# Mutating a minibinder against a ComFB family protein

The target is a late competence development ComFB family protein from Cyanobacteriota: MSHGLINLTLPTVIQEIEDVLEEYPHHPYHVAFSIHELRQKLIAHVLSHIPNHYTVEGVQESTSNLKNRRRTSVLAERLNTEMIIRAGILHILRENADWLSHNLPKL

The starting binder has 74 residues: SAEERAAVEEVLRDPDIDLRGGARIGIPPDSPLARLRRRRAREPMHQTVDALREDGYDTLADIFQARLDEIEAQ

The two are predicted to dock like this:
């Protein structure tokens, strides 16, 4: 049986989505992504487009190089993830536009 | 762009900025990078309105456009 893997990417993506959404107006963007199904679709979209980082259970952070990366690489990864999140916001809104037309509160 | 490069260089120069872990503990809200992020969100907002209208969701597009107009008027 293989050892368990811990995905370090998911918590980071969730926080980065929250950070990016802060740059959008509350209505209609935050309201749309307060809907659980849309938020989950956005998370899944982002995860499918970025590299994942895993740690083998029982190994300290020796197999992860996040702490050892140069700041240039970390920032580039962050900016790339933000671009993916913004594209994902557009994508999810577009794919769910029919539902939103009937369910998004008007002003 | 030159603005993007300047923003990146400023953030990289300050070792106290936490590039992971979220905006509330990392990137200062008044920094060039934070301003760039807010400006970059504006273009996707326009794209969203355009896409919704292209797909025939005019009422929804109008809702999104109205908020964008308010932001751009300020």
């Amino acid at each position: 049986m293989s050892h368990g893997l811990i995905n370090l990417t998911l918590p980071t993506v969730i926080q980065e989505i929250e950070d990016v959404l802060e740059e959008y107006p509350h209505h209609p963007y935050h309201v749309a992504f307060s809907i659980h199904e849309l938020r989950q679709k956005l998370i899944a979209h982002v995860l499918s487009h970025i590299p994942n980082h895993y740690t083998v259970e029982g190994v300290q952070e020796s197999t992860s190089n996040l702490k050892n990366r140069r700041r240039t690489s970390v920032l580039a990864e962050r900016l790339n993830t933000e671009m993916i999140i913004r594209a994902g916001i557009l994508h999810i809104l577009r794919e769910n536009a029919d539902w939103l037309s009937h369910n998004l509160p008007k002003l | 762009s030159a603005e993007e490069r300047a923003a990146v260089e400023e953030v990289l120069r300050d070792p106290d900025i936490d590039l992971r872990g979220g905006a509330r503990i990392g990137i200062p809200p008044d920094s060039p990078l934070a301003r760039l992020r807010r400006r970059r969100a504006r273009e996707p907002m326009h794209q969203t309105v355009d896409a919704l209208r292209e797909d025939g969701y005019d009422t929804l597009a109008d809702i999104f456009q109205a908020r964008l107009d308010e932001i751009e008027a300020q």

The site is mostly helical. The binder's first helix and following loop meet target Arg71 through Leu75. Its second and third helices cover target Tyr24, Pro25, Pro28 and Tyr29, along with a helical face from Arg86 to Leu100. All structures and binding effects described here are predicted rather than measured.

Each design is compared with its parent, the best design so far. Mutations always refer to the binder.

## 1. Leu12→Met

The Leu12→Met variant is predicted to bind more avidly than the parent. In helix 1, leucine touches target Arg71, Thr72 and Leu75, whereas the more flexible methionine reaches Asn68. Binder Arg24 also gains a salt bridge to target Glu22, so the benefit may be indirect. Met12 is carried forward.

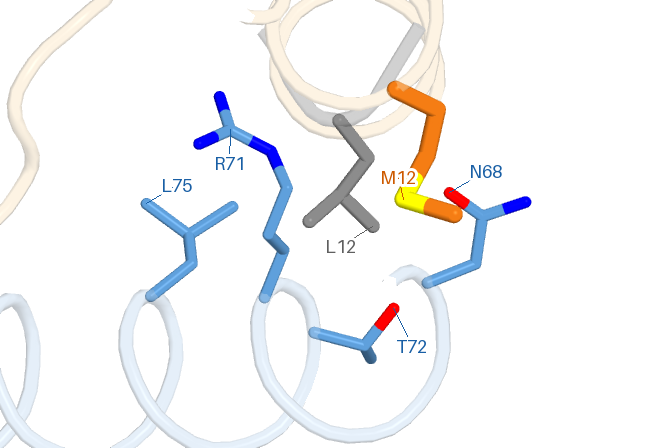
Leu12→Met near target Asn68, Arg71, Thr72 and Leu75, with the old side chain gray, the new orange and target residues blue. Here and below, any dashes link polar atoms that lie close in one sampled model; the text follows the consensus of the predictions, so the two can differ.

## 2. Arg67→Phe

Here Arg67→Phe is examined, and predicted binding is greatly diminished. In helix 3, arginine lies against target Pro25 and Pro28. Phenylalanine keeps both and adds His27, so local contacts do not explain the drop. Farther away, binder Val11 loses target Arg71 and Leu75.

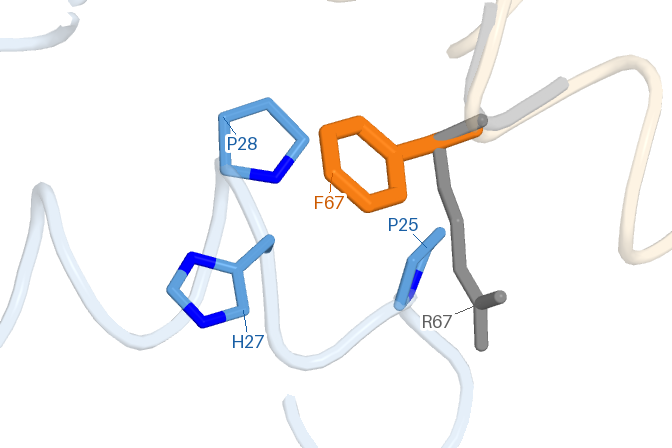
Arg67→Phe beside target Pro25, His27 and Pro28.

## 3. Arg24→Ala

The binder carrying Arg24→Ala is predicted to underperform the parent. This loop arginine forms a salt bridge with target Glu22, while alanine only grazes Asp19 and Arg78. Losing the charge pair plausibly matters in this parent.

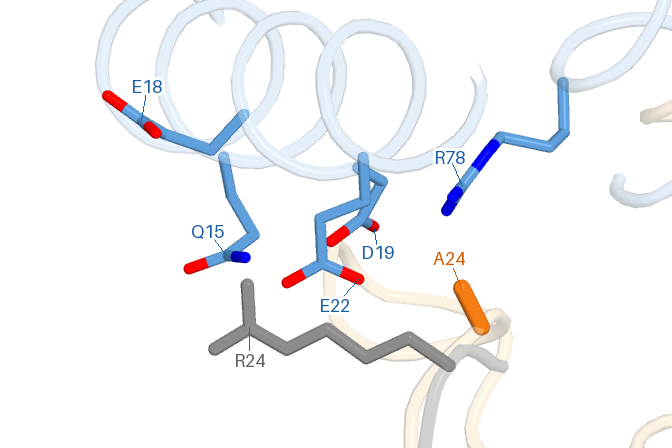
Arg24→Ala near target Asp19, Glu22 and Arg78.

## 4. Arg40→Phe

Arg40→Phe pushes predicted binding downward. In helix 2, arginine skims target Leu79 and Arg86. The ring settles against Arg86, but binder Arg37 loses a backbone hydrogen bond to that residue, which may offset the added packing.

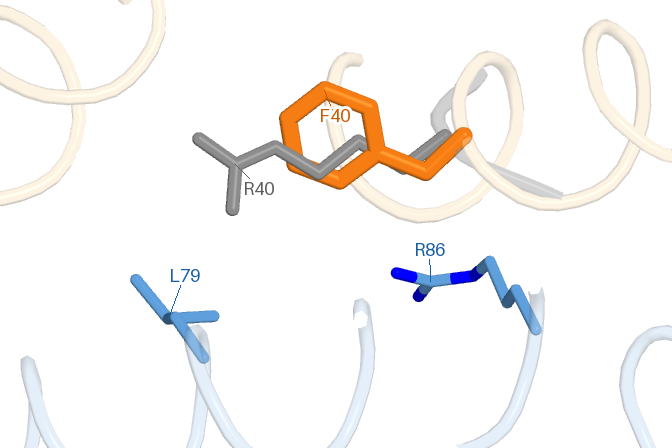
Arg40→Phe beside target Leu79 and Arg86.

## 5. Arg20→Thr + Arg40→Phe + Arg67→Phe

Under Arg20→Thr + Arg40→Phe + Arg67→Phe, computed affinity falls sharply. In the parent, loop residue Arg20 touches target Val74 and pairs with Glu77, a salt bridge threonine cannot make. The mutant cannot be placed reliably on the target, so its contacts are unknown.

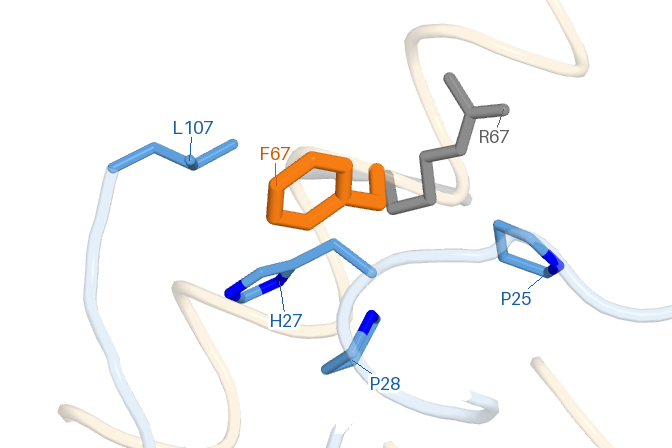
Arg67→Phe with target Pro25, His27, Pro28 and Leu107.

## 6. Asp55→Glu

The Asp55→Glu variant is predicted to bind less avidly than the parent. Both acids form a salt bridge from helix 2 to target Arg94, but only aspartate also nestles against it. Side-chain length seems to matter even when charge is preserved.

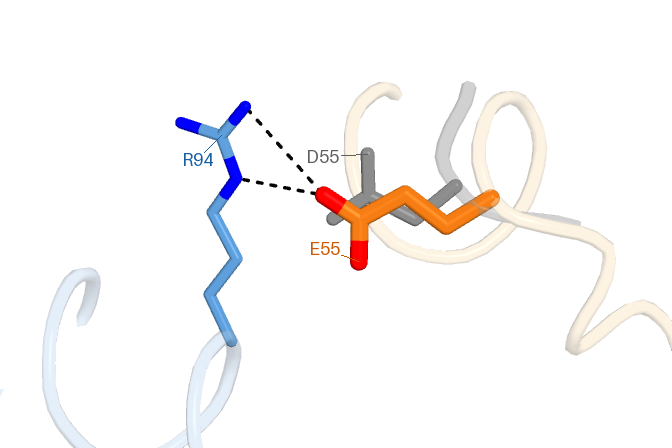
Asp55→Glu beside target Arg94.

## 7. Pro15→Leu + Met45→Ile + Ile63→Thr

Pro15→Leu + Met45→Ile + Ile63→Thr greatly diminishes modelled binding. Loop position 15 loses its faint contact with target Arg71. Ile45 in helix 2 retains target Tyr24, Pro25 and Tyr29, and Thr63 in helix 3 meets Pro28. The binder shifts and loses backbone hydrogen bonds to target Arg71, but no single mutation can be blamed.

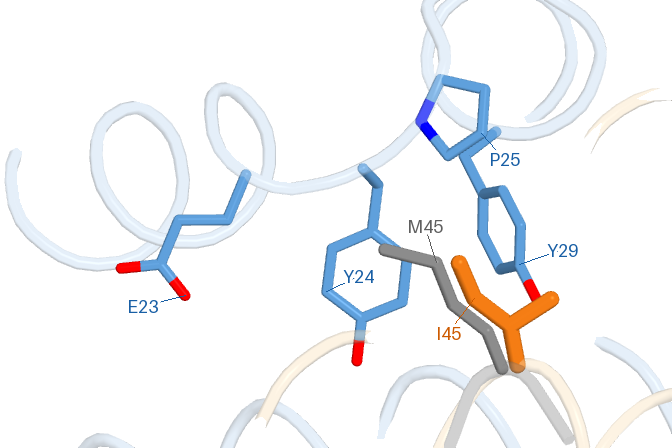
Met45→Ile among target Glu23, Tyr24, Pro25 and Tyr29.

## 8. Ala41→Arg

The binder carrying Ala41→Arg is expected to outperform the parent. Alanine in helix 2 touches target Tyr24, whereas arginine finds no stable partner, so its own contacts do not explain the gain. Elsewhere, binder Met12 gains target Arg71 and Leu75, and binder Pro44 gains target Tyr24. This design becomes the parent.

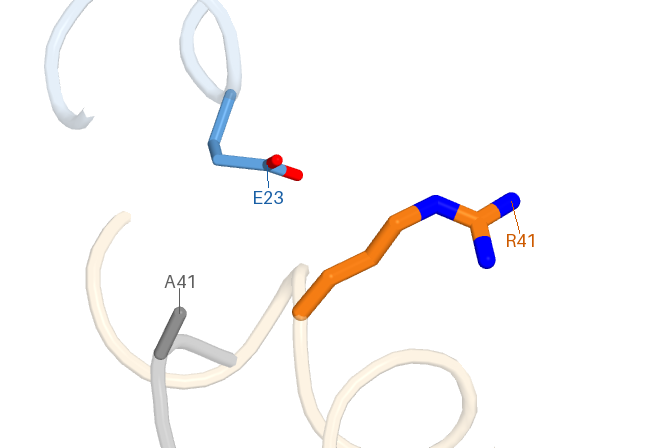
Ala41→Arg near target Glu23, with the old binder overlaid on the new pose.

## 9. Arg67→Phe

On the new parent, Arg67→Phe pushes predicted binding far downward. Arginine spans target Pro25, His27 and Pro28, while phenylalanine holds only Pro25. The rigid ring may follow this target loop less well here.

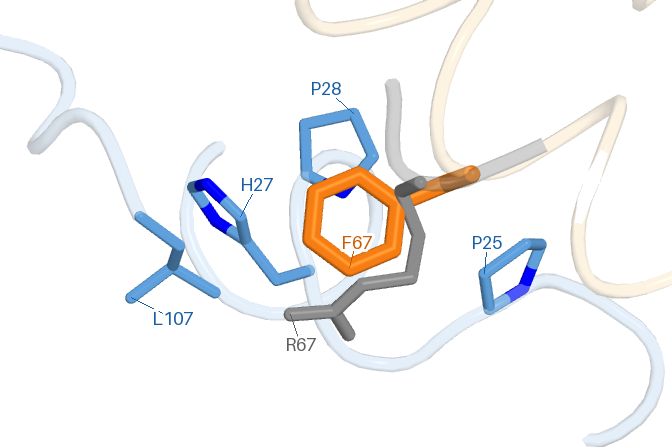
Arg67→Phe near target Pro25, His27, Pro28 and Leu107.

## 10. Arg24→Ala + Arg40→Phe + Arg67→Phe

Under Arg24→Ala + Arg40→Phe + Arg67→Phe, expected affinity drops steeply. The mutations remove Arg24's salt bridges to target Glu22 and Glu23 and replace the arginine covering the target's Pro25 loop. Binder Arg40 has no lasting contact to lose. No dependable pose emerges to explain the result.

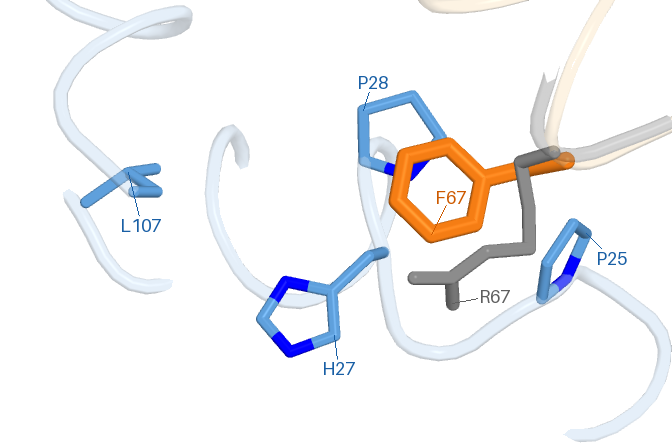
Arg67→Phe alongside target Pro25, His27, Pro28 and Leu107.

## 11. Arg41→Ala + Pro44→Ala + Arg67→Phe

The Arg41→Ala + Pro44→Ala + Arg67→Phe variant is expected to bind about as well as the parent. Ala41 touches target Glu23 and Tyr24, Ala44 keeps target Arg86 but loses Tyr24, and Phe67 covers target His27 and Pro28.

Only Pro44→Ala separates this sequence from design 2, so it appears to compensate for Phe67. One possible reason is that alanine restores the backbone NH that proline lacks, steadying helix 2. The parent stays unchanged.

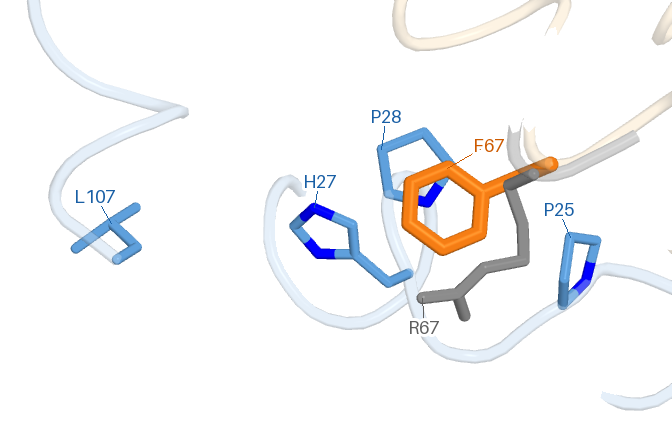
Arg67→Phe with target Pro25, His27, Pro28 and Leu107.

## 12. Arg24→Ala

Here Arg24→Ala is examined on the Arg41 parent, and predicted binding is essentially unaffected. Alanine gives up a backbone hydrogen bond to target Asp19 and salt bridges to Glu22 and Glu23. The contacts do not explain why this costs less than in design 3. The parent is retained.

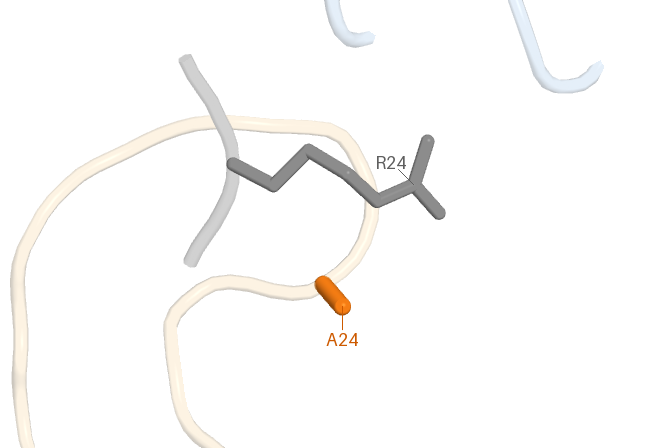
Arg24→Ala, with the old binder overlaid on the new pose.

## 13. Asp14→Asn + Arg24→Ala + Pro44→Ala

The binder carrying Asp14→Asn + Arg24→Ala + Pro44→Ala is predicted to outperform the parent. Loop residue Asn14 preserves the backbone hydrogen bond to target Arg71, Ala24 forfeits the salt bridges, and Ala44 keeps target Arg86 but loses Tyr24. Binder Val11 and Leu33 gain target Leu75 as binder Met12 leaves it.

Since Arg24→Ala alone is neutral on this parent, the gain probably involves one or both of the others. All three are carried forward.

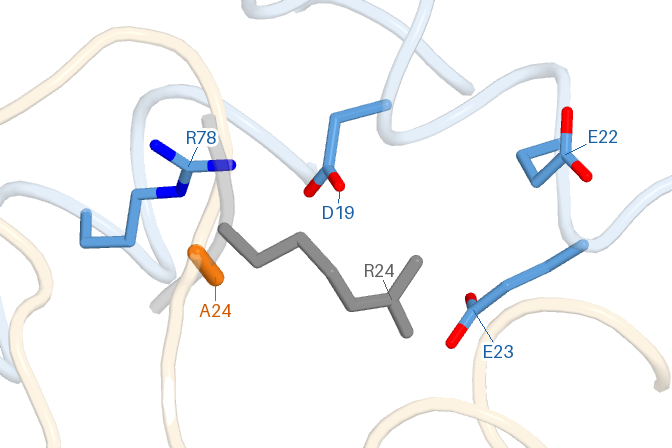
Arg24→Ala near target Asp19, Glu22, Glu23 and Arg78.

## 14. Ile71→Ala

Ile71→Ala pushes computed binding sharply downward. Isoleucine in helix 3 rests on target Pro25, while alanine makes no persistent contact. Covering that nonpolar ring appears to require a larger side chain.

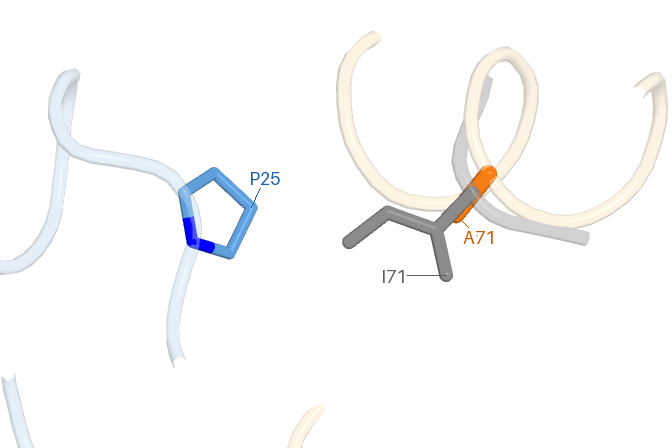
Ile71→Ala beside target Pro25.

## 15. Gly22→Tyr

Under Gly22→Tyr, predicted affinity goes down. The loop glycine makes a backbone hydrogen bond to target Arg78, which tyrosine merely brushes. Glycine can adopt backbone angles unfavorable for other residues, and the bond may depend on that freedom.

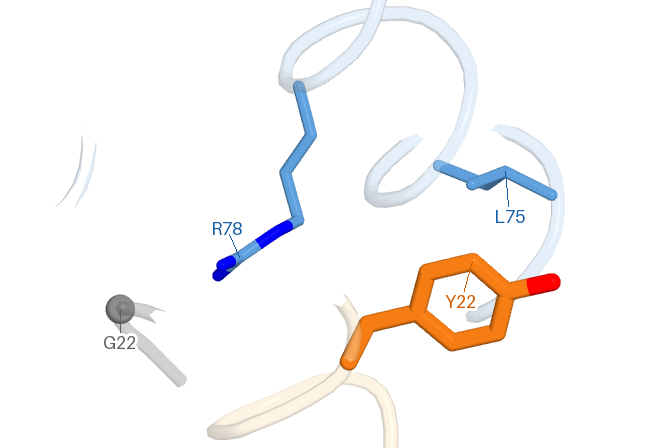
Gly22→Tyr near target Leu75 and Arg78, with the old binder overlaid on the new pose.

## 16. Leu19→Trp

The Leu19→Trp variant is expected to bind less avidly than the parent. The loop leucine fits against target Leu75 and Arg78, whereas tryptophan meets Val74 and Leu75. Binder Val11 loses target Leu75 and binder Arg20 loses target Val74, suggesting that the bulky ring displaces its neighbors.

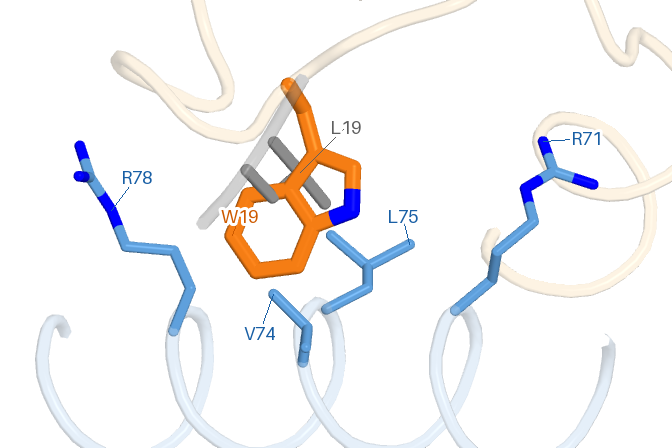
Leu19→Trp among target Arg71, Val74, Leu75 and Arg78.

## 17. Tyr57→Asn

Here Tyr57→Asn is examined, and modelled binding is diminished. From the loop before helix 3, tyrosine lies across target Ala97 and Asp98. Asparagine reaches only Ala97, so the ring's broad surface is probably useful.

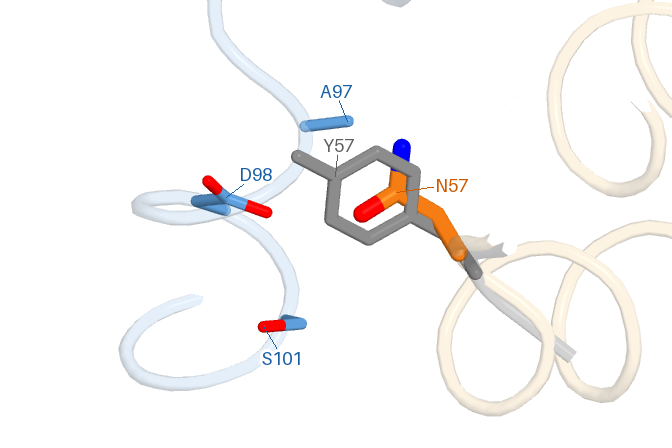
Tyr57→Asn near target Ala97, Asp98 and Ser101.

## What this target wants from a binder

Design 13 is the best overall, carrying Leu12→Met + Asp14→Asn + Arg24→Ala + Ala41→Arg + Pro44→Ala. It is predicted to bind far better than the starting binder, with a confidently modelled interface.

Its sequence is: SAEERAAVEEVMRNPDIDLRGGAAIGIPPDSPLARLRRRRRREAMHQTVDALREDGYDTLADIFQARLDEIEAQ

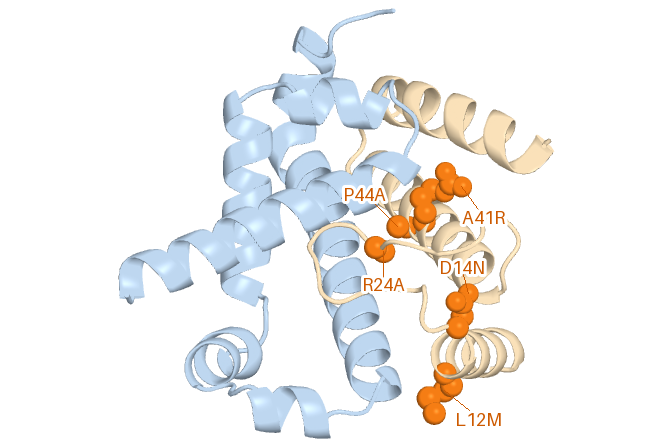
The final complex, with the target pale blue, the binder pale orange and side chains that differ from the start as orange spheres.

Around target Arg71 to Arg78, the predictions favor moderately sized nonpolar side chains, such as binder Met12 and Leu19. Backbone hydrogen bonds accompany them, from binder Val11, Asn14 and Ile17 to target Arg71, and from binder Gly21 and Gly22 to target Arg78.

Around target Tyr24 to Tyr29, they favor the bulk of binder Ile71 and the long, flexible Arg67, alongside Met45 and the untested Phe64. In the final model, binder Arg41 hydrogen-bonds to the backbone of target Glu23, and binder Arg37, also untested, pairs with target Asp19, Glu23 and Glu82. Alanine appears preferable to proline at binder position 44.

At target Arg94 to Asp98, they favor a short acid at binder position 55 and an aromatic ring at 57.

The predictions argue against shrinking binder Ile71 or Tyr57, lengthening Asp55, or placing bulky rings at 19, 22 or 40. Phenylalanine at 67 is also best avoided, being tolerated only in the design that pairs it with Ala44.